Researcher: The surface this nanobody covers on a Betaproteobacteria transposase is mostly helical, mixing hydrophobic and acidic side chains, with loops alongside.

The target sequence is: MAGLATIEEFEEDLEALYETHPDVAGLIDALIEELGNDEDYLQTLLDDVPKWHFMYQPAFEFKLFSEARKSNRSIYSLKLYDLDGSKIPFRVFVTYDRAVNEYLVLSVQPRKTCYDTSTADYRDLCDRYDRLNIFAH

The starting nanobody is: QVQLVESGGGLVQAGGSLRLSCAASGITKGIYSYAWYRQDPGKQRALVARIRSTGNIDYDDSVKGRFTISRDNAKNTVHLQMNSLKPEDTAVYYCNAAELLSRKQYWGQGTQVTVSS

Predicted complex (target, then binder):
């Protein structure tokens, strides 16, 4: 059964975000909790990527982070929406560990800079991913 | 099967106060947000106040400083304290509950608030 977990560094990101953007932190916190309790949703997340052509107003869109993939890192981003459909100016980064069928929440970063691969924040995200060593069997 | 029942509406003179209450029952999943909406004749429902499970609160600009939303998780109730009421506050007020992931919303039947000059 598919699971969802967070790494310690993400929890630290979330704590810091509560200090500066408590409404965003609270939304992310609630979303991660709800998603982690929905095994059926998690089972289909990679197979059933939310599609905008269905005219849905989803809680998030799940997309491959293509720049990370170029360096052989399978990292996905969550584009988040508030209850009124407005875009949240932060991204949550996730990976999937196929060996144990578990998603791992890695990081939360501002949308404005999160895709800039020249930043220390991008290098830190990659380091968090690399430390998971999820293919080392 | 979430059900929301509003109470506390009525007629009040300008400058007066009312306290709206909303009792929620049948909750089987987490409710991320409770809110109060108002509806004027011929218009869509408009957000007045929202309180999230995290305690984060939003108010419409026209009610800031006059209205206070609160929730009591032990009793599954939400309240709207309406102070310094104006004739413009006259509307039907609806209690709303929302789940975050599913986007499912629940609505009460509404309670009339009438503010006389």
């Amino acid at each position: 059964m598919a699971g969802l977990a967070t790494i310690e560094e993400f929890e630290e990101d979330l704590e810091a975000l509560y200090e500066t953007h408590p409404d965003v932190a609270g939304l992310i916190d609630a979303l991660i909790e709800e998603l982690g309790n929905d095994e059926d949703y998690l089972q289909t997340l990679l197979d059933d990527v939310p599609k905008w052509h269905f005219m849905y107003q989803p809680a998030f869109e799940f997309k491959l982070f293509s720049e990370a993939r170029k360096s052989n890192r399978s990292i996905y981003s969550l584009k988040l929406y508030d209850l009124d459909g407005s875009k949240i100016p932060f991204r949550v980064f996730v990976t999937y560990d196929r060996a144990v069928n578990e998603y791992l929440v890695l990081s939360v970063q501002p949308r404005k800079t999160c895709y800039d691969t020249s930043t220390a924040d991008y290098r830190d995200l990659c380091d968090r991913y690399d430390r998971l060593n999820i293919f080392a069997h | 099967q979430v059900q929301l029942v509003e109470s506390g509406g009525g007629l009040v003179q300008a400058g007066g106060s009312l306290r709206l209450s909303c009792a929620a029952s049948g909750i089987t999943k987490g409710i991320y947000s409770y809110a109060w909406y108002r509806q004027d004749p011929g218009k869509q429902r408009a957000l007045v106040a929202r309180i999230r499970s995290t305690g984060n609160i939003d108010y419409d600009d026209s009610v800031k400083g006059r209205f206070t939303i609160s929730r009591d998780n032990a009793k599954n109730t939400v309240h709207l304290q309406m102070n310094s009421l104006k004739p413009e506050d006259t509307a039907v007020y609806y209690c709303n509950a929302a789940e975050l992931l599913s986007r499912k919303q629940y609505w009460g039947q509404g309670t009339q608030v009438t503010v006389s000059s």

Modeller: Numbering is sequential along each chain, with no antibody scheme. All structures and outcomes here are computed, and none reflects a measured affinity. Each variant is compared with its parent, the best design so far.

Researcher: What does Ser102→Arg do in CDR3?

Modeller: Predicted affinity rises sharply. Serine has no stable contact, whereas arginine forms a salt bridge with the target's Asp38 and lies against Tyr41. Its length and positive charge probably suit this acidic, aromatic spot. The binder's Tyr32 also gains a hydrogen bond to Asp82, and Leu100 a backbone hydrogen bond to Glu34. This variant becomes the parent.

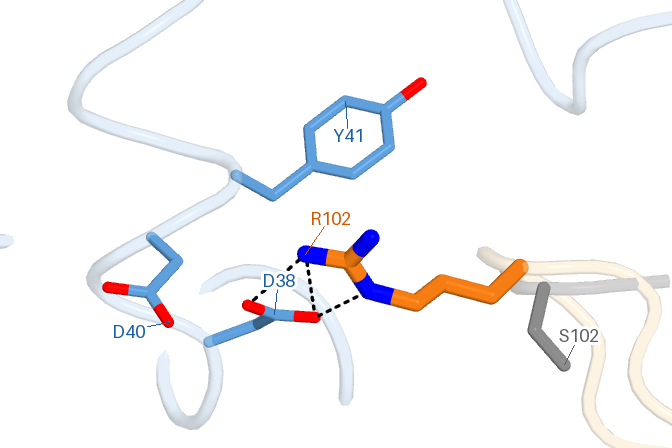
Ser102→Arg beside Asp38, Asp40 and Tyr41, with the old side chain gray, the new one orange and target residues blue. Each close-up shows one of several predicted models, with close polar atoms joined by dashes; the description keeps to bonds found in a majority of the models.

Researcher: How about Lys29→Arg, Asn56→Ser and Glu99→Phe, one in each CDR?

Modeller: The variant ranks worse. Phe99 rests against the target's Glu34, which glutamate only grazes, and neither residue at 29 makes a lasting contact. The shorter Ser56 loses asparagine's hydrogen bond to the target's Asp23, a possible cost, though no mutation is isolated.

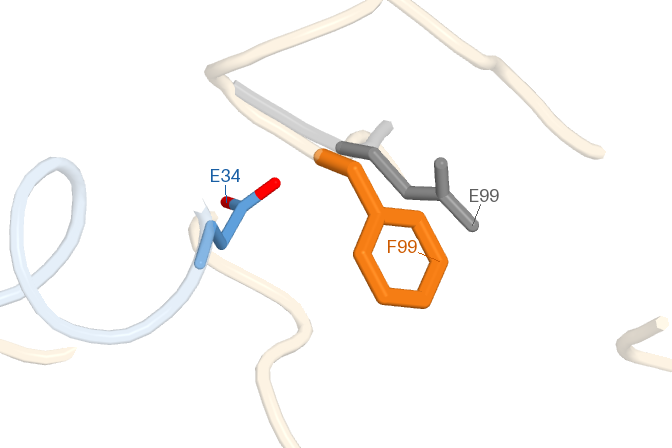
Glu99→Phe beside the target's Glu34.

Researcher: And Thr54→Asn in CDR2, with Glu99→Asn and Leu100→Met?

Modeller: Predicted binding is much weaker, with no reliable pose. In the parent, Thr54 touches the target's Gly26, Glu99 makes little contact, and Leu100 nestles among Leu27, Ala30, Leu31 and Leu83. Flexible methionine may fit that hydrophobic patch less well than branched leucine.

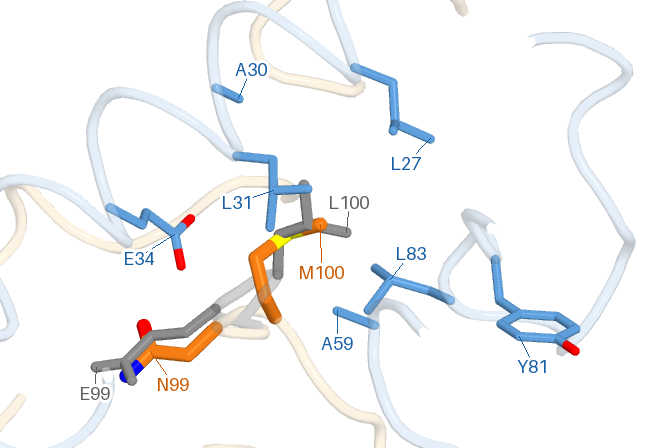
Leu100→Met and Glu99→Asn overlaid on the parent's pose, near Leu27, Leu31, Glu34 and Leu83.

Researcher: What about Tyr32→Trp in CDR1, with Leu100→Asn and Arg103→Phe in CDR3?

Modeller: These are predicted to be severely damaging, leaving the pose uncertain. They remove the Tyr32 hydroxyl, put a polar amide at the hydrophobic patch, and eliminate the arginine that hydrogen-bonds to the target backbone at Gln57, Pro58, Tyr81 and Asp82. Their separate costs are unknown.

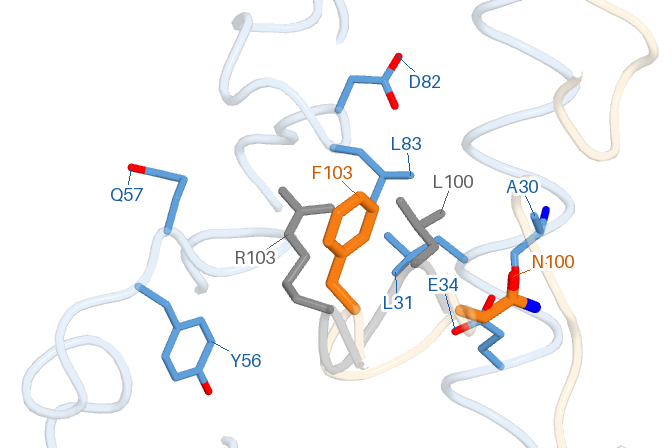
Arg103→Phe and Leu100→Asn overlaid on the parent's pose, near Leu31, Gln57, Asp82 and Leu83.

Researcher: What happens with Ser53→Ala, Ala98→Pro and Leu101→Tyr?

Modeller: The variant ranks far worse and has no dependable pose. Ser53 and Ala98 only brush the target, but Leu101 sits among its Leu31, Leu35, Tyr41 and Phe60. Tyrosine may be too bulky there, or proline may distort CDR3.

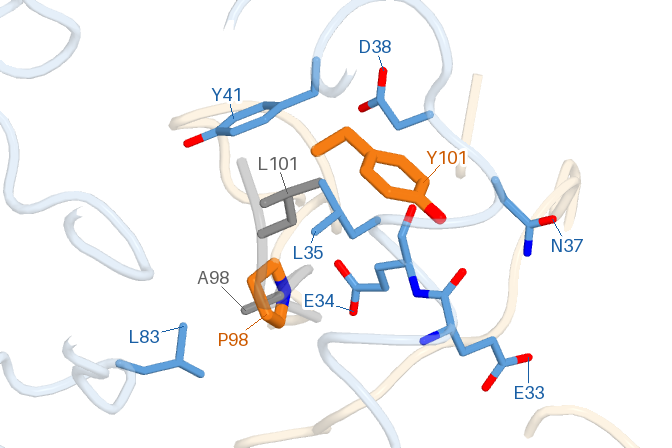
Leu101→Tyr and Ala98→Pro overlaid on the parent's pose, near Glu34, Leu35, Tyr41 and Leu83.

Researcher: And Tyr32→Leu, Leu100→Met and Arg103→Pro?

Modeller: Predicted affinity falls. The pose shifts, with Leu32 unable to hydrogen-bond to the target's Asp82, Met100 leaving Leu27 and Leu83, and Pro103 meeting Tyr56. Both 100 and 101 lose their backbone bonds to Glu34. A new salt bridge from the binder's Lys29 to Asp38 apparently does not compensate.

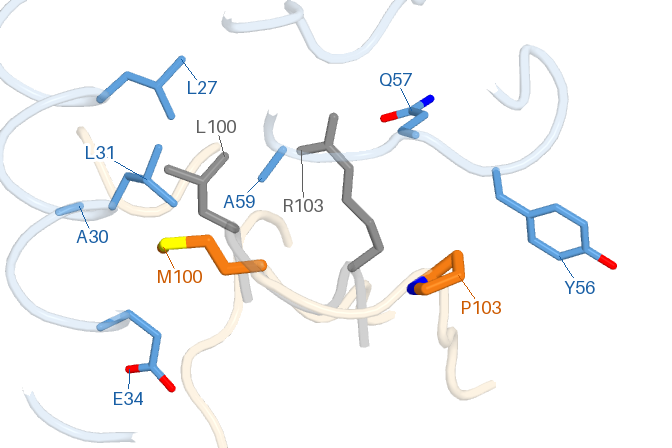
Leu100→Met and Arg103→Pro near the target's Leu31, Glu34 and Tyr56.

Researcher: What does Ser33→Phe do alone in CDR1?

Modeller: It is predicted to bind far worse. The ring contacts the target's Leu83, which serine hardly reaches, but neighbouring Tyr32 loses its hydrogen bond to Asp82. The added bulk probably displaces the tyrosine, so extra hydrophobic contact can carry a cost.

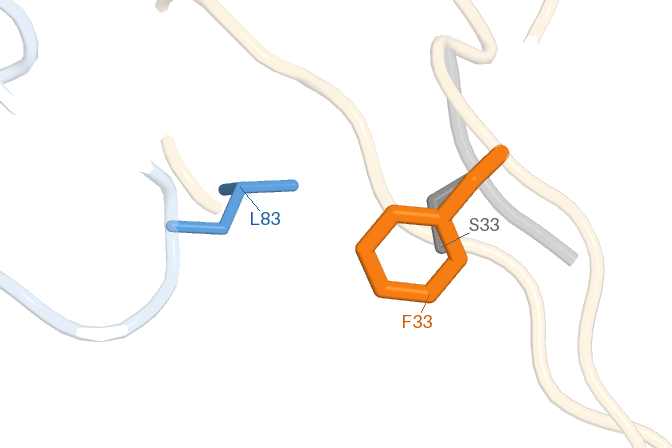
Ser33→Phe beside the target's Leu83.

Researcher: How do Ser53→Asp, Leu101→Val and Arg103→Lys fare?

Modeller: Predicted affinity drops steeply. Asp53 brings negative charge toward an acidic surface and finds no partner. The shorter Val101 no longer reaches the target's Phe60 or Asp38, and Lys103 touches Pro58 and Ala59 without arginine's hydrogen bonds. Tyr32 again loses its bond to Asp82.

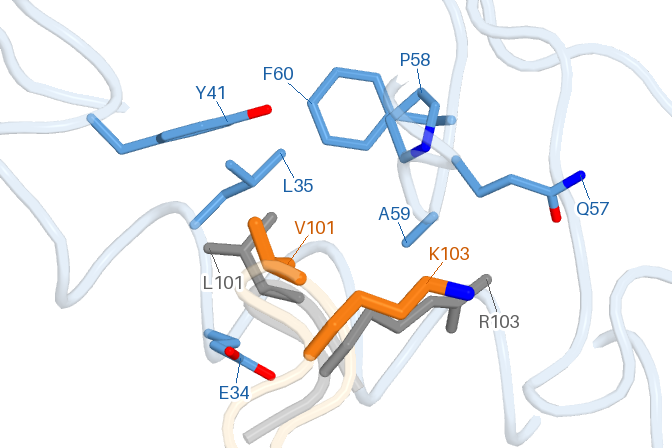
Leu101→Val and Arg103→Lys near the target's Leu35, Tyr41, Pro58 and Phe60.

Researcher: What about Leu100→Glu, Leu101→Met and Arg102→Glu?

Modeller: The combination ranks far worse, and no pose is convincing. Glu100 would put a charge against the target's leucines, Met101 changes a well-surrounded side chain, and Glu102 would face Asp38 with like charge. Repulsion and the cost of burying charge are plausible causes.

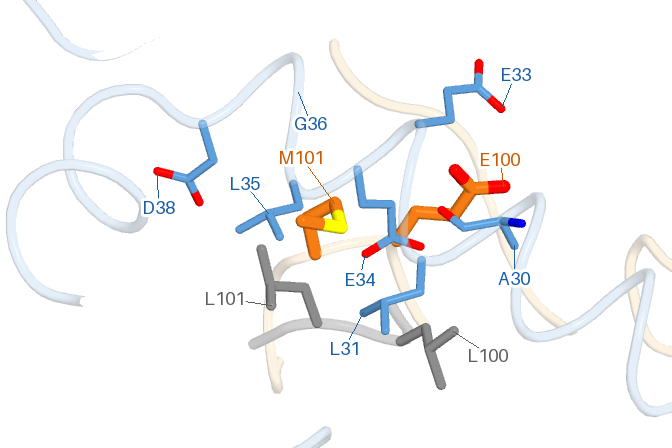
Leu101→Met and Leu100→Glu overlaid on the parent's pose, near Leu31, Glu34, Leu35 and Asp38.

Researcher: And Leu100→Trp, Leu101→Phe and Arg103→Trp?

Modeller: Predicted binding is far weaker, again without a trustworthy pose. Both leucines already lie against the target's helix, so large rings may not fit despite being hydrophobic. Tryptophan also cannot reproduce the hydrogen bonding of Arg103.

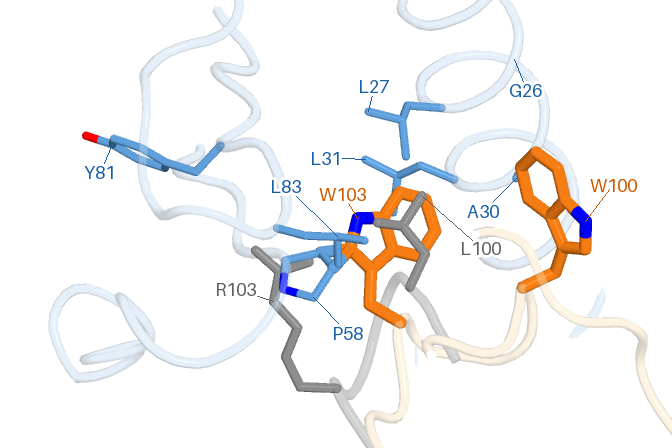
Arg103→Trp and Leu100→Trp near the target's Leu27, Leu31, Pro58 and Tyr81.

Researcher: What comes of Ile31→Pro in CDR1, with Ser53→Asn and Glu99→Phe?

Modeller: Together they are predicted to be advantageous. Asn53 reaches further than serine and hydrogen-bonds to the backbone of the target's Gly26. Phe99 lies against Glu34, removing a negative charge near it, while position 31 still has no stable contact. The binder's Thr54 trades its Gly26 contact for a hydrogen bond to Asp23, and Arg52 loses its salt bridge to Asp82. Credit cannot be divided, and all three mutations enter the parent.

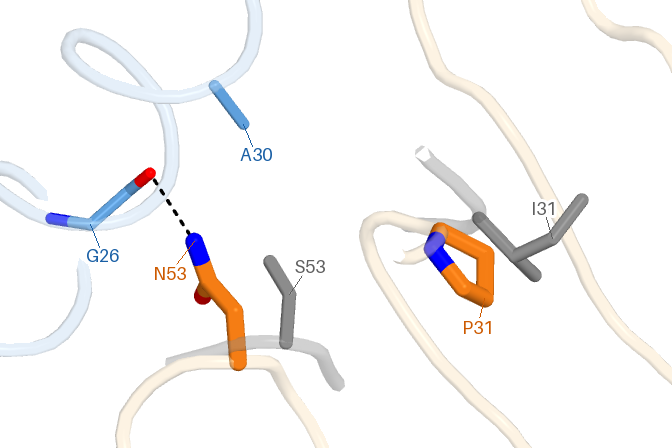
Ser53→Asn and Ile31→Pro with the target's Gly26 and Ala30.

Researcher: How about Tyr32→Val, Thr54→His and Phe99→Asn?

Modeller: The variant ranks much worse, with its placement unresolved. Valine cannot bond to the target's Asp82 as tyrosine does, histidine may be too large beside Asp23, and asparagine gives up the ring against Glu34.

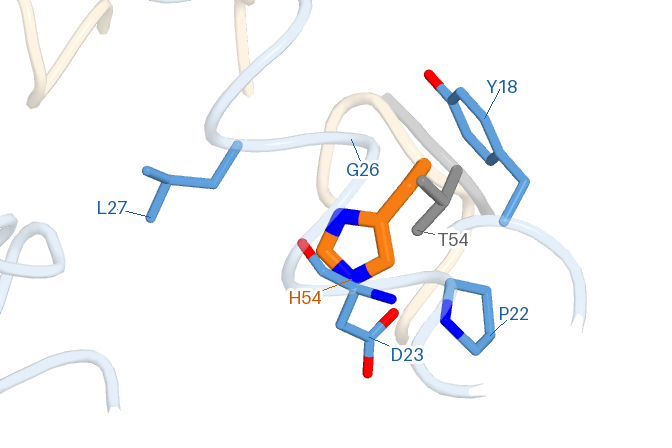
Thr54→His overlaid on the parent's pose, near Tyr18, Pro22, Asp23 and Gly26.

Researcher: And Tyr32→Glu, Phe99→Tyr and Arg103→His?

Modeller: Predicted affinity falls a long way, and no credible pose emerges. Glu32 would put an acid near the target's Asp82, which seems unfavorable. Tyr99 adds a hydroxyl near Glu34 and His103 lacks arginine's reach, but their effects are unclear.

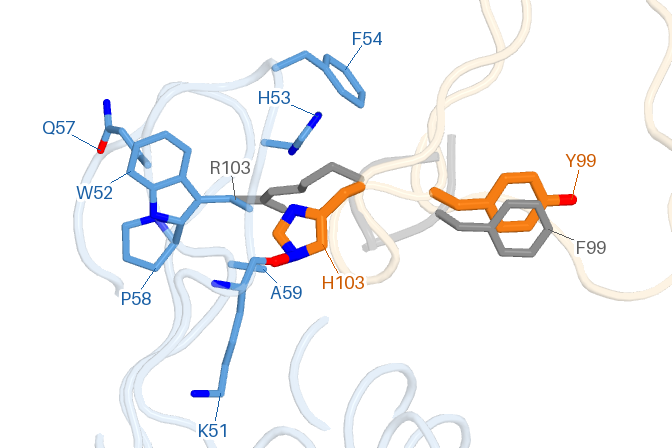
Arg103→His and Phe99→Tyr with the target's Trp52, Phe54, Gln57 and Pro58.

Researcher: What do Tyr32→Lys, Ser33→Met and Asn56→Arg do?

Modeller: They are predicted to be very damaging. Lys32 does form a salt bridge with the target's Asp82, but Met33 only skims Leu83, and both Arg56 and Thr54 lack the parent's hydrogen bonds to Asp23. Complementary charge alone appears insufficient.

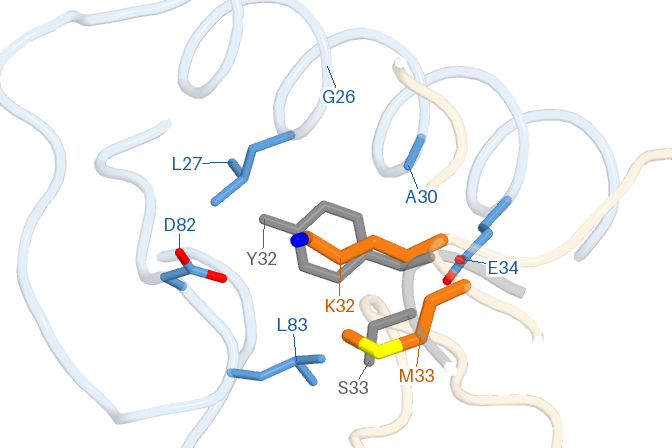
Tyr32→Lys and Ser33→Met near the target's Leu27, Ala30, Asp82 and Leu83.

Researcher: What about Lys29→Arg, Asn56→Ser and Arg103→Gly?

Modeller: Predicted binding is stronger, and this variant becomes the parent. Arg29 keeps lysine's salt bridge to the target's Glu33 and adds a hydrogen bond to Asn37. Ser56 retains the bond to Asp23. Gly103 gives up all of arginine's contacts, so those are dispensable here, though the contacts don't show whether glycine itself helps. Arg29 and Ser56 appeared earlier in a variant that ranked worse, without these bonds, so their value probably depends on the surrounding residues.

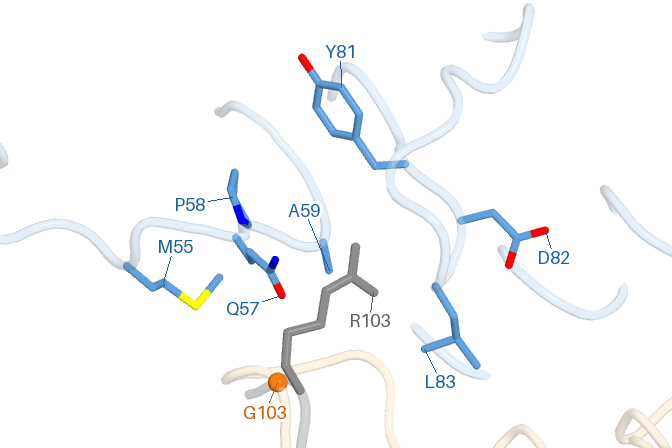
Arg103→Gly near the target's Gln57, Pro58, Asp82 and Leu83.

Researcher: And Arg29→Asn, Thr54→Asp and Leu100→Met?

Modeller: The variant is predicted to bind much worse. Its pose moves, and Asn29 loses the bonds to the target's Glu33 and Asn37. Asp54 may be repelled by Asp23, to which neither it nor Ser56 now bonds. Met100 keeps only Leu27 and Leu83 as partners.

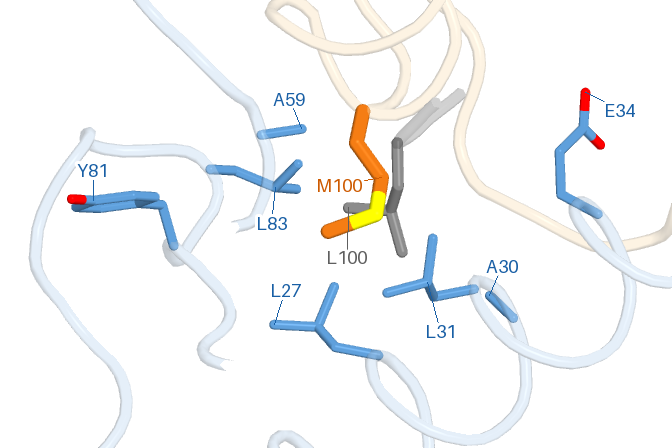
Leu100→Met among the target's Leu27, Ala30, Leu31 and Leu83.

Researcher: How do Tyr32→Phe, Ser33→Asn and Arg50→Gln fare?

Modeller: They rank far worse, without a reliable pose. Phenylalanine lacks the hydroxyl for bonding to the target's Asp82, and asparagine enlarges its neighbour. Arg50, in CDR2, only grazes Leu83. The missing hydroxyl is a plausible cause, but is not isolated.

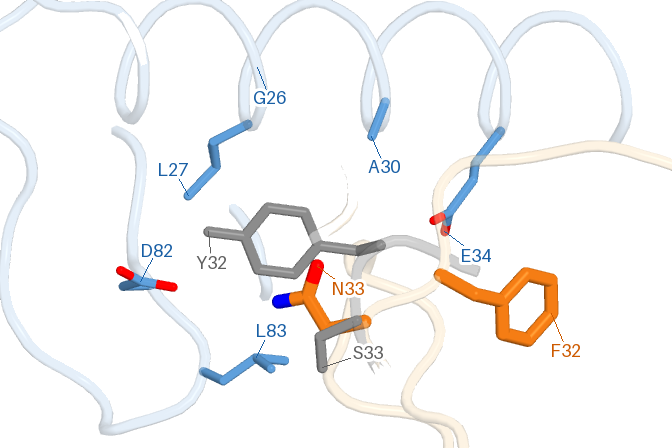
Tyr32→Phe and Ser33→Asn overlaid on the parent's pose, near Leu27, Ala30, Asp82 and Leu83.

Researcher: Which design is best overall?

Modeller: The one carrying Lys29→Arg, Ile31→Pro, Ser53→Asn, Asn56→Ser, Glu99→Phe, Ser102→Arg and Arg103→Gly. It ranks far better than the start, and its interface is predicted with confidence.

Its sequence is: QVQLVESGGGLVQAGGSLRLSCAASGITRGPYSYAWYRQDPGKQRALVARIRNTGSIDYDDSVKGRFTISRDNAKNTVHLQMNSLKPEDTAVYYCNAAFLLRGKQYWGQGTQVTVSS

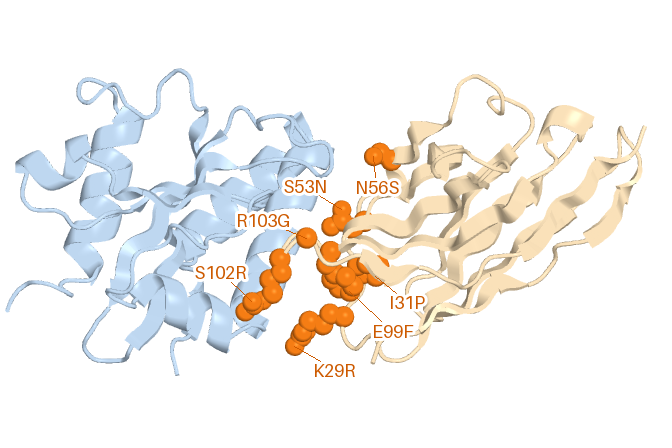
The whole final complex, with the target pale blue, the binder pale orange and side chains that differ from the start as orange spheres.

Researcher: What does this target want from a binder?

Modeller: The predictions favor a hydrophobic centre with polar partners around it. Binder Leu100 and Leu101 cover the target's Leu27, Leu31, Leu35, Phe60 and Leu83, while their backbone bonds to Glu34. Tyr32 combines a ring against Leu27 and Leu83 with a hydrogen bond to Asp82. Every variant replacing any of these three ranks worse, though always alongside other mutations.

The clearest single gain is arginine at 102, facing the target's Asp38 and Tyr41. With less certain individual credit, the predictions also favor Arg29 by Glu33 and Asn37, Phe99 against Glu34, and compact polar side chains in CDR2: Asn53 at Gly26, and Thr54 and Ser56 at Asp23. Position 103 can do without a side chain.

They disfavor bulk at 33 and, more tentatively, large rings in place of the two leucines and new acidic residues facing this already acidic surface.